# Reading a minibinder's interface with YdbC

The binder covers a mixed surface on YdbC, an uncharacterized protein from Bacillus subtilis: an exposed strand edge, a helical stretch rich in acidic side chains, and a largely hydrophobic pocket between helices and sheet.

The target sequence is: MLIKKMICEVDAANAEAFAKAQSQWEALSHISGFIKQAGGWRKTIDEPLTAEIISVWENREAYDHFMENEHDSIYEENDQKAVILSIEVTVYEEDKPFVHDLLHNPDIRYEPNWTVLKA

The starting minibinder, 77 residues long, is: GRPRHFTPRQMREIRRFFLRLQRDGIPVHLDPAIYEGRPRYRLILEPPDYHDADERLTFRLVGFSREMIDEIIQLLY

Predicted complex (target, then binder):
Amino acid sequence: MLIKKMICEVDAANAEAFAKAQSQWEALSHISGFIKQAGGWRKTIDEPLTAEIISVWENREAYDHFMENEHDSIYEENDQKAVILSIEVTVYEEDKPFVHDLLHNPDIRYEPNWTVLKA
Amino acid sequence: GRPRHFTPRQMREIRRFFLRLQRDGIPVHLDPAIYEGRPRYRLILEPPDYHDADERLTFRLVGFSREMIDEIIQLLY
Repeated sequence: MLIKKMICEVDAANAEAFAKAQSQWEALSHISGFIKQAGGWRKTIDEPLTAEIISVWENREAYDHFMENEHDSIYEENDQKAVILSIEVTVYEEDKPFVHDLLHNPDIRYEPNWTVLKA
Repeated sequence: GRPRHFTPRQMREIRRFFLRLQRDGIPVHLDPAIYEGRPRYRLILEPPDYHDADERLTFRLVGFSREMIDEIIQLLY
């Protein structure tokens, strides 16, 4: 399976706007080869706040096709750009048995409305 | 004046470049930075060997509008 991990720094003043934008990815549920997405805030008192989002794809071809053809219309509707201070993106392959732990990280306070499942 | 947006061709080329880096397992960071006393951004490419921090590549994004920085974020997000 293909994993995309995003780590975003967000000023506390922008946390509600970021969370609202991240909650608007439900169109992913119908994208070919999408499996699931989840995320939340790191359990820390430090600023800026750190969000972690993980999306899971069947394979790299599905992920690349999505990023090339379907991503931008969803992103632009969600108004995400104005609130991200910094971003780190890592994409890698992972075996199915290990995906559960990636989505259940004890250091993350998960936001239930950021969760998207394949329809 | 300087351009405010990437062209559609430039957007496709940058997206293809990021997808290639991702295929090679190279993390991509976009961070704020100060260059010549001015707030700017930097793009950092980190090779998979985390024991050698001196091998990361840093690109100073000088002359880029806020809109172009937002477009880079879009291509990563």

All structures and binding outcomes here are computed by a model, not measured. Each trial makes mutations in the working design, the best binder so far, and is compared with it.

## His29→Arg + Arg66→Phe

Does binding get better or worse with His29→Arg + Arg66→Phe? Neither, the model predicts, so the working design stays. Arg29, on the binder's first strand, replaces a hydrogen bond to target Glu88 with a salt bridge. Position 66 goes from grazing target Ile84 to making no lasting contact, and binder Tyr41 loses its hydrogen bond to the backbone of target Leu85.

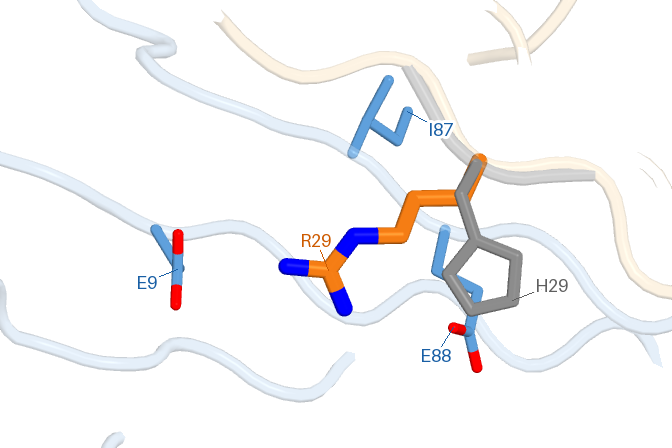
His29→Arg is shown with the old side chain in gray, the new one in orange, and target Glu9, Ile87 and Glu88 in blue. Throughout, dashed lines are the polar contacts of just the one model drawn; only those that persist from model to model count as bonds in the text.

## Ile69→Arg + Gln74→Glu

Does Ile69→Arg + Gln74→Glu strengthen the binder's hold? No, predicted binding gets weaker, and the pair is dropped. Gln74, in the binder's second helix, hydrogen-bonds to target Asp72 and Glu76, whereas glutamate puts a negative charge beside those acids. Repulsion plausibly outweighs Arg69's new hydrogen bonds to the backbone of target Ile84 and Leu85, though neither mutation is tested alone.

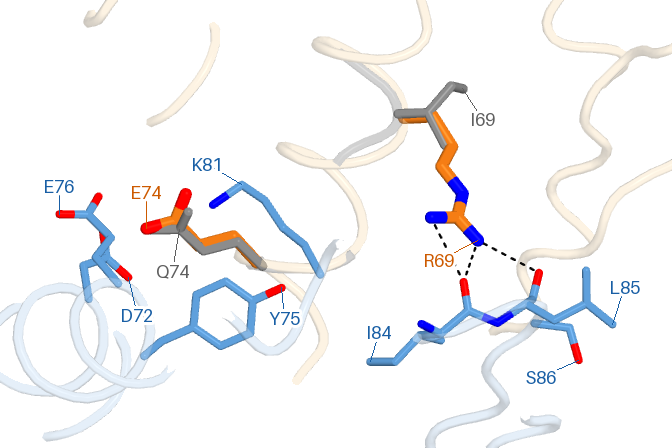
Gln74→Glu and Ile69→Arg are shown with target Asp72, Tyr75, Glu76, Ile84 and Leu85.

## Pro27→Tyr + Tyr77→Ile

Is the Pro27→Tyr + Tyr77→Ile variant going to bind worse? No, about equally by prediction, and it is not kept. Tyr77, the binder's last residue, fills the target pocket lined by Met6, Cys8, Trp25, Tyr75, Ile84 and Ile87, and hydrogen-bonds to target Gln22 and Gln80. Isoleucine loses those bonds but keeps some packing and the backbone hydrogen bond to target Lys4. Tyr27 rests against target Thr90, which proline only skims.

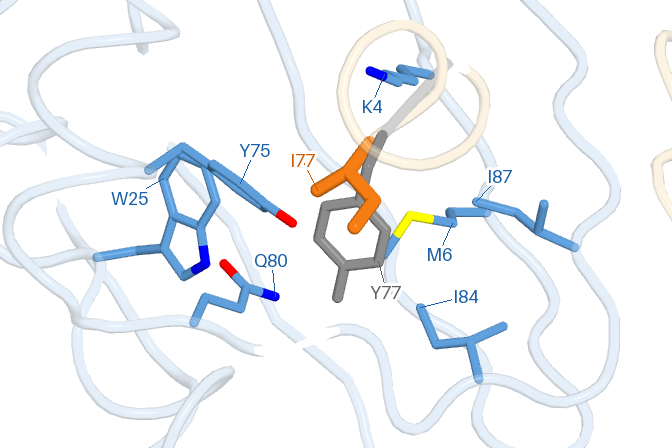
Tyr77→Ile is shown among target Lys4, Met6, Trp25 and Ile84.

## Arg23→Asp + Tyr77→Val

What is the impact of Arg23→Asp + Tyr77→Val? The computed effect is negligible, leaving the working design unchanged. In the binder's first helix, Asp23 turns a meeting of like charges with target Arg60 into a salt bridge. Val77 reaches less of the pocket, retaining target Met6, Trp25 and Tyr75. A gain and a loss may cancel, or both may be small.

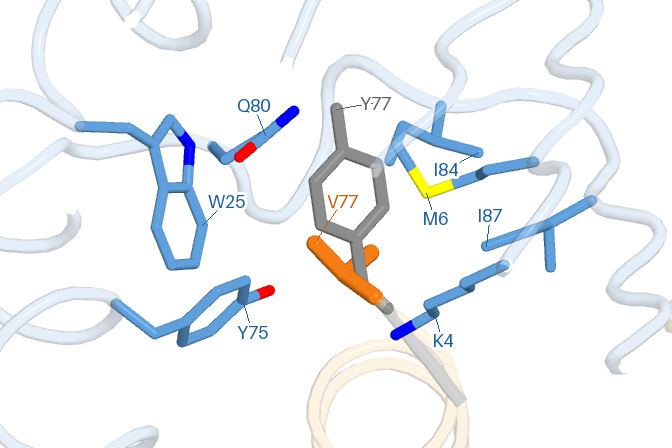
Tyr77→Val is shown with target Lys4, Met6, Trp25 and Tyr75.

## Tyr41→Trp + Tyr77→Ser

Would Tyr41→Trp + Tyr77→Ser be a step backward? Yes, predicted binding worsens slightly, so it is set aside. Trp41 gives up the hydrogen bond to the backbone of target Leu85, and small, polar Ser77 packs only against target Tyr75. An emptier pocket and a looser grip on the strand edge could both contribute.

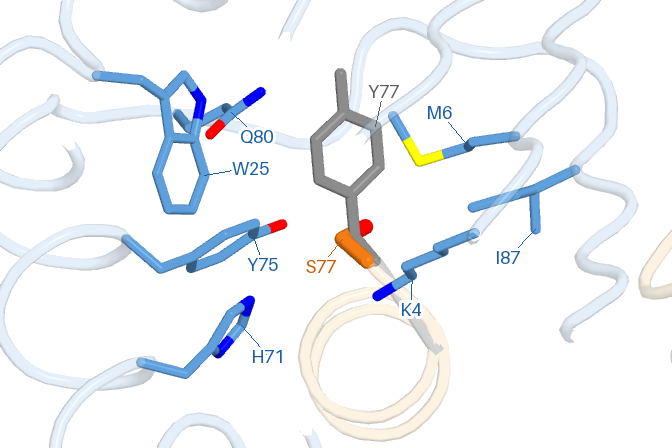
Tyr77→Ser is shown with target Lys4, Trp25, Tyr75 and Gln80.

## Arg23→Trp + Tyr77→His

How does Arg23→Trp + Tyr77→His rank against the working design? Below it in modelled binding, so it is not adopted. Trp23 stays against target Arg60 and hydrogen-bonds to target Asp64. His77 keeps tyrosine's hydrogen bonds but loses touch with target Cys8 and Ile84, while binder His29 loses its bond to target Glu88. These modest changes do not readily explain the decline.

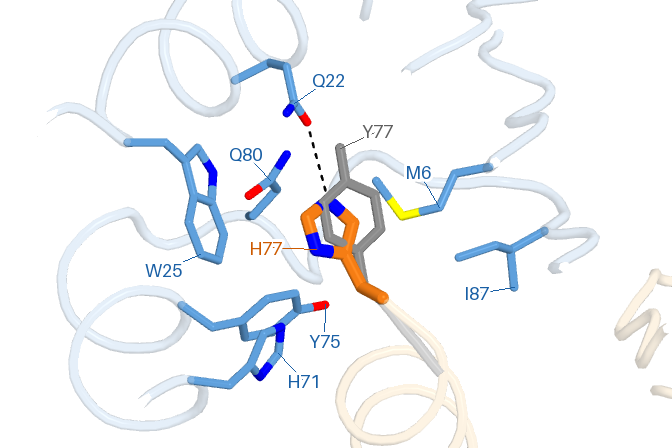
Tyr77→His is shown with target Met6, Gln22, Trp25 and Gln80.

## Arg15→Met + Ile73→Tyr

Is binding better or worse with Arg15→Met + Ile73→Tyr? Far worse, the model predicts, and the variant is discarded. It cannot be placed reliably on the target, so its contacts are unknown. Methionine cannot reproduce Arg15's salt bridge to target Asp72 or its hydrogen bond to the backbone of target Met67. Tyrosine might also be too bulky where Ile73 brushes target Tyr75 and Ile84. Either mutation, or both, could be responsible.

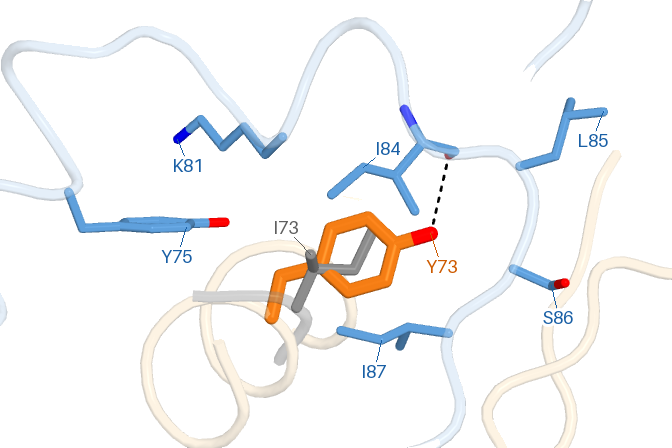
Ile73→Tyr is shown with target Tyr75, Lys81, Ile84 and Ile87.

## Gln74→Tyr + Tyr77→Met

Does Gln74→Tyr + Tyr77→Met tighten the hold? No, computed binding stays roughly where it was, and so does the working design. Tyr74 keeps a hydrogen bond to target Asp72 and spreads across target His71, Tyr75 and Glu76. Flexible Met77 preserves part of the pocket's hydrophobic packing without tyrosine's side-chain hydrogen bonds.

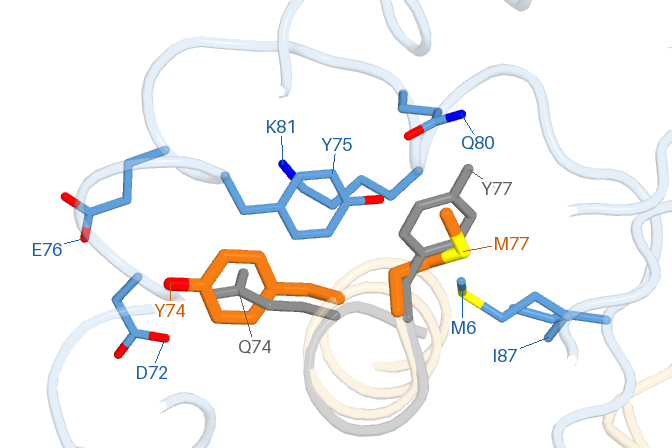
Tyr77→Met and Gln74→Tyr are shown with target Met6, Asp72, Tyr75, Glu76 and Ile87.

## Val28→Ile + His29→Arg

Will the Val28→Ile + His29→Arg variant bind worse? No, it is predicted to bind slightly better, and it becomes the working design. Ile28 keeps valine's backbone pairing with target Val89, while Arg29 exchanges histidine's hydrogen bond for salt bridges to target Glu9 and Glu88. A positive charge suits that acidic patch, but the same arginine brings no gain alongside Arg66→Phe, so the credit belongs to the pair.

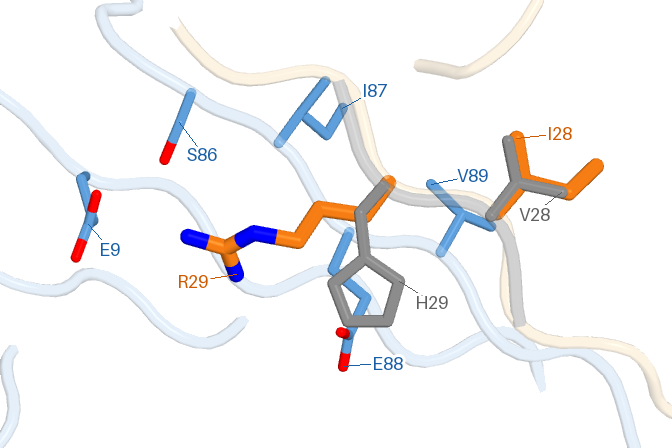
His29→Arg and Val28→Ile are shown with target Glu9, Glu88 and Val89.

## Arg23→Tyr + Asp70→Gln

How does Arg23→Tyr + Asp70→Gln affect binding? Negligibly, by prediction, so neither mutation is retained. Tyr23 still leans on target Arg60 but lacks the salt bridge that Arg23 now makes with target Asp64. Gln70 touches target Lys81 much as aspartate does. A new salt bridge from binder Arg16 to target Glu68 may offset the lost one.

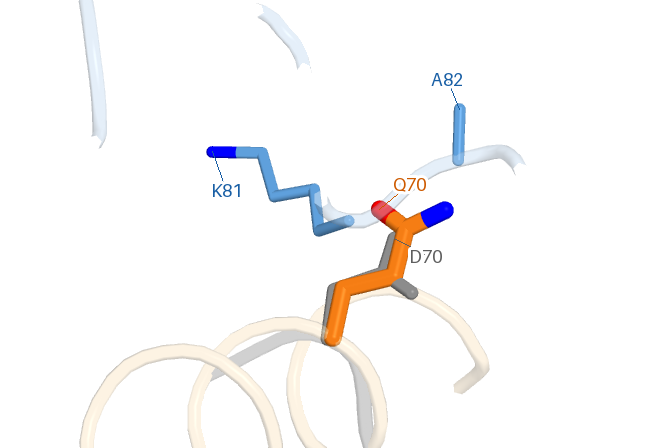
Asp70→Gln is shown beside target Lys81 and Ala82.

## Thr7→Ser + Leu19→Gln

Would Thr7→Ser + Leu19→Gln set the binder back? No, the model predicts something closer to standing still, and the working design remains. Loop position 7 has no stable contact either way. Gln19 trades packing against target Met67 and Glu68 for a hydrogen bond to the latter. Binder Arg15 also loses its salt bridge to target Asp72, suggesting that this bridge is not indispensable.

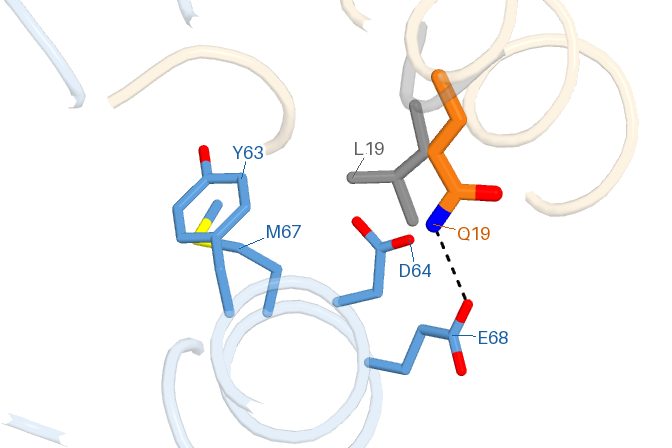
Leu19→Gln is shown with target Tyr63, Asp64, Met67 and Glu68.

## Pro27→Thr + Asp52→Arg

Where does Pro27→Thr + Asp52→Arg rank against the working design? Above it in predicted binding, so both mutations are carried forward. Where proline hardly reaches the target, Thr27 hydrogen-bonds to target Thr90 and lies against target Glu88. Threonine also generally suits a strand better. Elsewhere, binder Leu19 gains packing with target Tyr63, and binder Ile73 with target Ile84. Loop position 52 makes no steady contact before or after, although its charge reversal could help at a distance from this acidic surface.

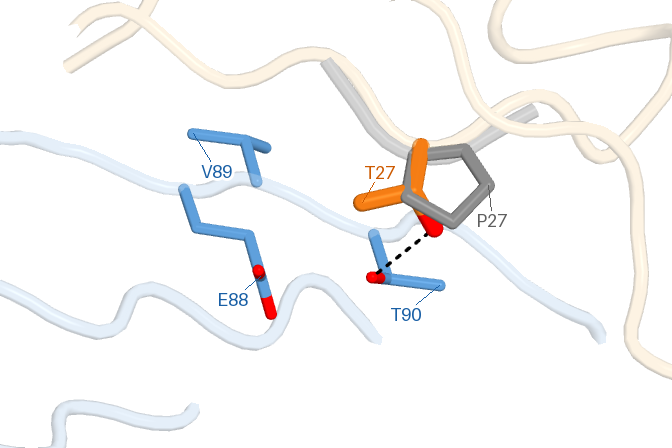
Pro27→Thr is shown with target Glu88, Val89 and Thr90.

## Gln74→Val + Tyr77→Thr

Does binding improve or decline with Gln74→Val + Tyr77→Thr? Neither is expected, and the pair is left behind. Val74 gives up the hydrogen bonds to target Asp72 and Glu76 and sits against target Tyr75 and Lys81. Thr77 vacates much of the pocket but hydrogen-bonds to target His71. The contacts do not make clear why these losses cost so little.

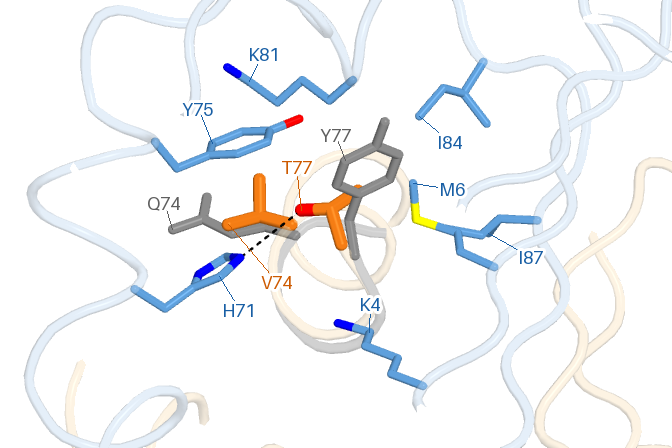
Tyr77→Thr and Gln74→Val are shown with target Met6, His71, Tyr75 and Lys81.

## Tyr41→Phe + Tyr77→Phe

Does Tyr41→Phe + Tyr77→Phe strengthen binding? No, modelled binding is about the same, so the tyrosines stay. Removing the hydroxyls removes position 41's hydrogen bond to target Leu85 and position 77's to target Gln22 and Gln80. Phe77 still fills the pocket and also reaches target Ile53. Neither hydroxyl appears essential.

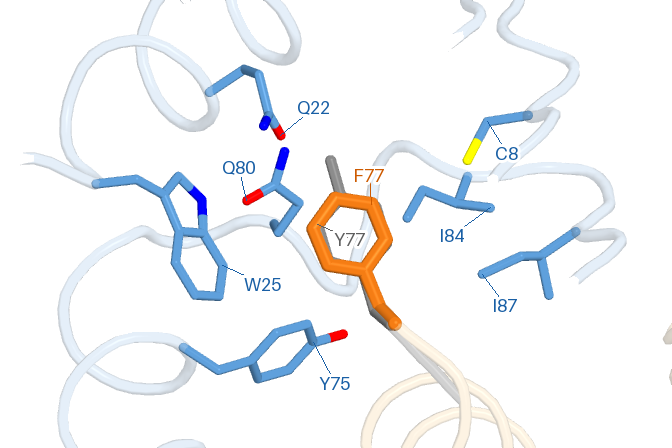
Tyr77→Phe is shown among target Cys8, Gln22, Trp25, Tyr75 and Gln80.

## Gln74→Trp + Tyr77→Asn

Is the Gln74→Trp + Tyr77→Asn variant going to bind worse? No, it is predicted to bind about equally, and the working design holds. Trp74 keeps a hydrogen bond to target Asp72 and lays its ring along target Tyr75 and Glu76. This may compensate for Asn77, which keeps a bond to target Gln80 but packs only against target Met6 and Tyr75.

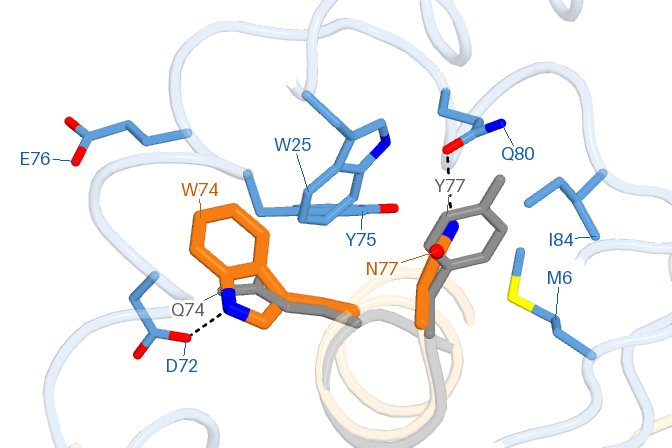
Tyr77→Asn and Gln74→Trp are shown with target Met6, Asp72, Tyr75, Glu76 and Gln80.

## Leu19→Arg + Gln22→Leu

What effect does Leu19→Arg + Gln22→Leu have? A negligible one on computed binding, so it is passed over. Arg19 exchanges leucine's broad packing on the target helix for contact with target Asp64 and a salt bridge to target Glu68. Binder Leu22 makes the opposite trade, losing a hydrogen bond to target Tyr63 while extending its packing from target Val91 to Val89.

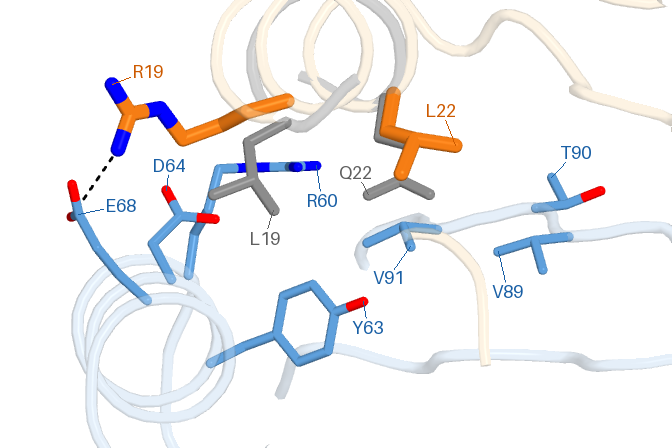
Leu19→Arg and Gln22→Leu are shown with target Tyr63, Asp64, Glu68, Val89 and Val91.

## Pro48→Asp + Leu57→Gln

Would Pro48→Asp + Leu57→Gln be a step backward? No, it is a slight predicted step forward, and both mutations join the working design. Loop residue Asp48 just brushes target Thr90 and Val91, where proline has no stable contact. Position 57, on the binder's third strand, makes none in either form, and binder Pro32 loses its packing with target Leu85. The contacts do not explain this gain.

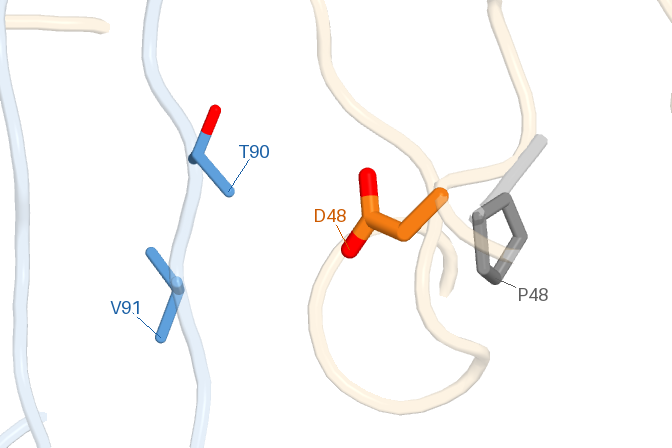
Pro48→Asp is shown near target Thr90 and Val91.

## What does YdbC want from a binder?

The best design overall carries Pro27→Thr + Val28→Ile + His29→Arg + Pro48→Asp + Asp52→Arg + Leu57→Gln. It is predicted to bind far better than the start, with a confidently modelled interface.

Its sequence is: GRPRHFTPRQMREIRRFFLRLQRDGITIRLDPAIYEGRPRYRLILEPDDYHRADERQTFRLVGFSREMIDEIIQLLY

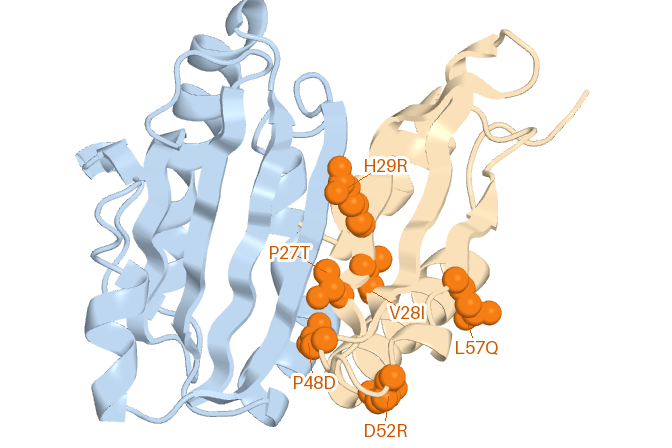
The whole final complex is shown with the target in pale blue, the binder in pale orange, and side chains that differ from the start as orange spheres.

The predictions favor a binder strand paired with the target's strand edge, with backbone hydrogen bonds from binder positions 28 and 30 to target Val89 and Ile87. Along it they favor threonine at 27 facing target Thr90, isoleucine at 28, and arginine at 29 beside target Glu88, though each arrives as part of a pair and Arg29's salt bridges are absent from the final model.

Against the target's acidic helical stretch, the favored design keeps Arg15 for polar contacts and Leu19 for packing, although positions 19 and 22 tolerate trades between packing and polar bonds. Binder position 74 accepts uncharged side chains from valine to tryptophan. At the binder's tail, the backbones of residues 76 and 77 hold target Lys4. Tyrosine or phenylalanine at 77 fills the pocket most fully, yet several smaller residues rank level in the pairs tried.

The predictions argue most strongly against replacing Arg15 while enlarging Ile73. They also caution against a negative charge at binder position 74 beside target Asp72 and Glu76, against Arg23→Trp + Tyr77→His and, more mildly, against Tyr41→Trp + Tyr77→Ser. Each warning rests on paired mutations, so none singles out one side chain with certainty.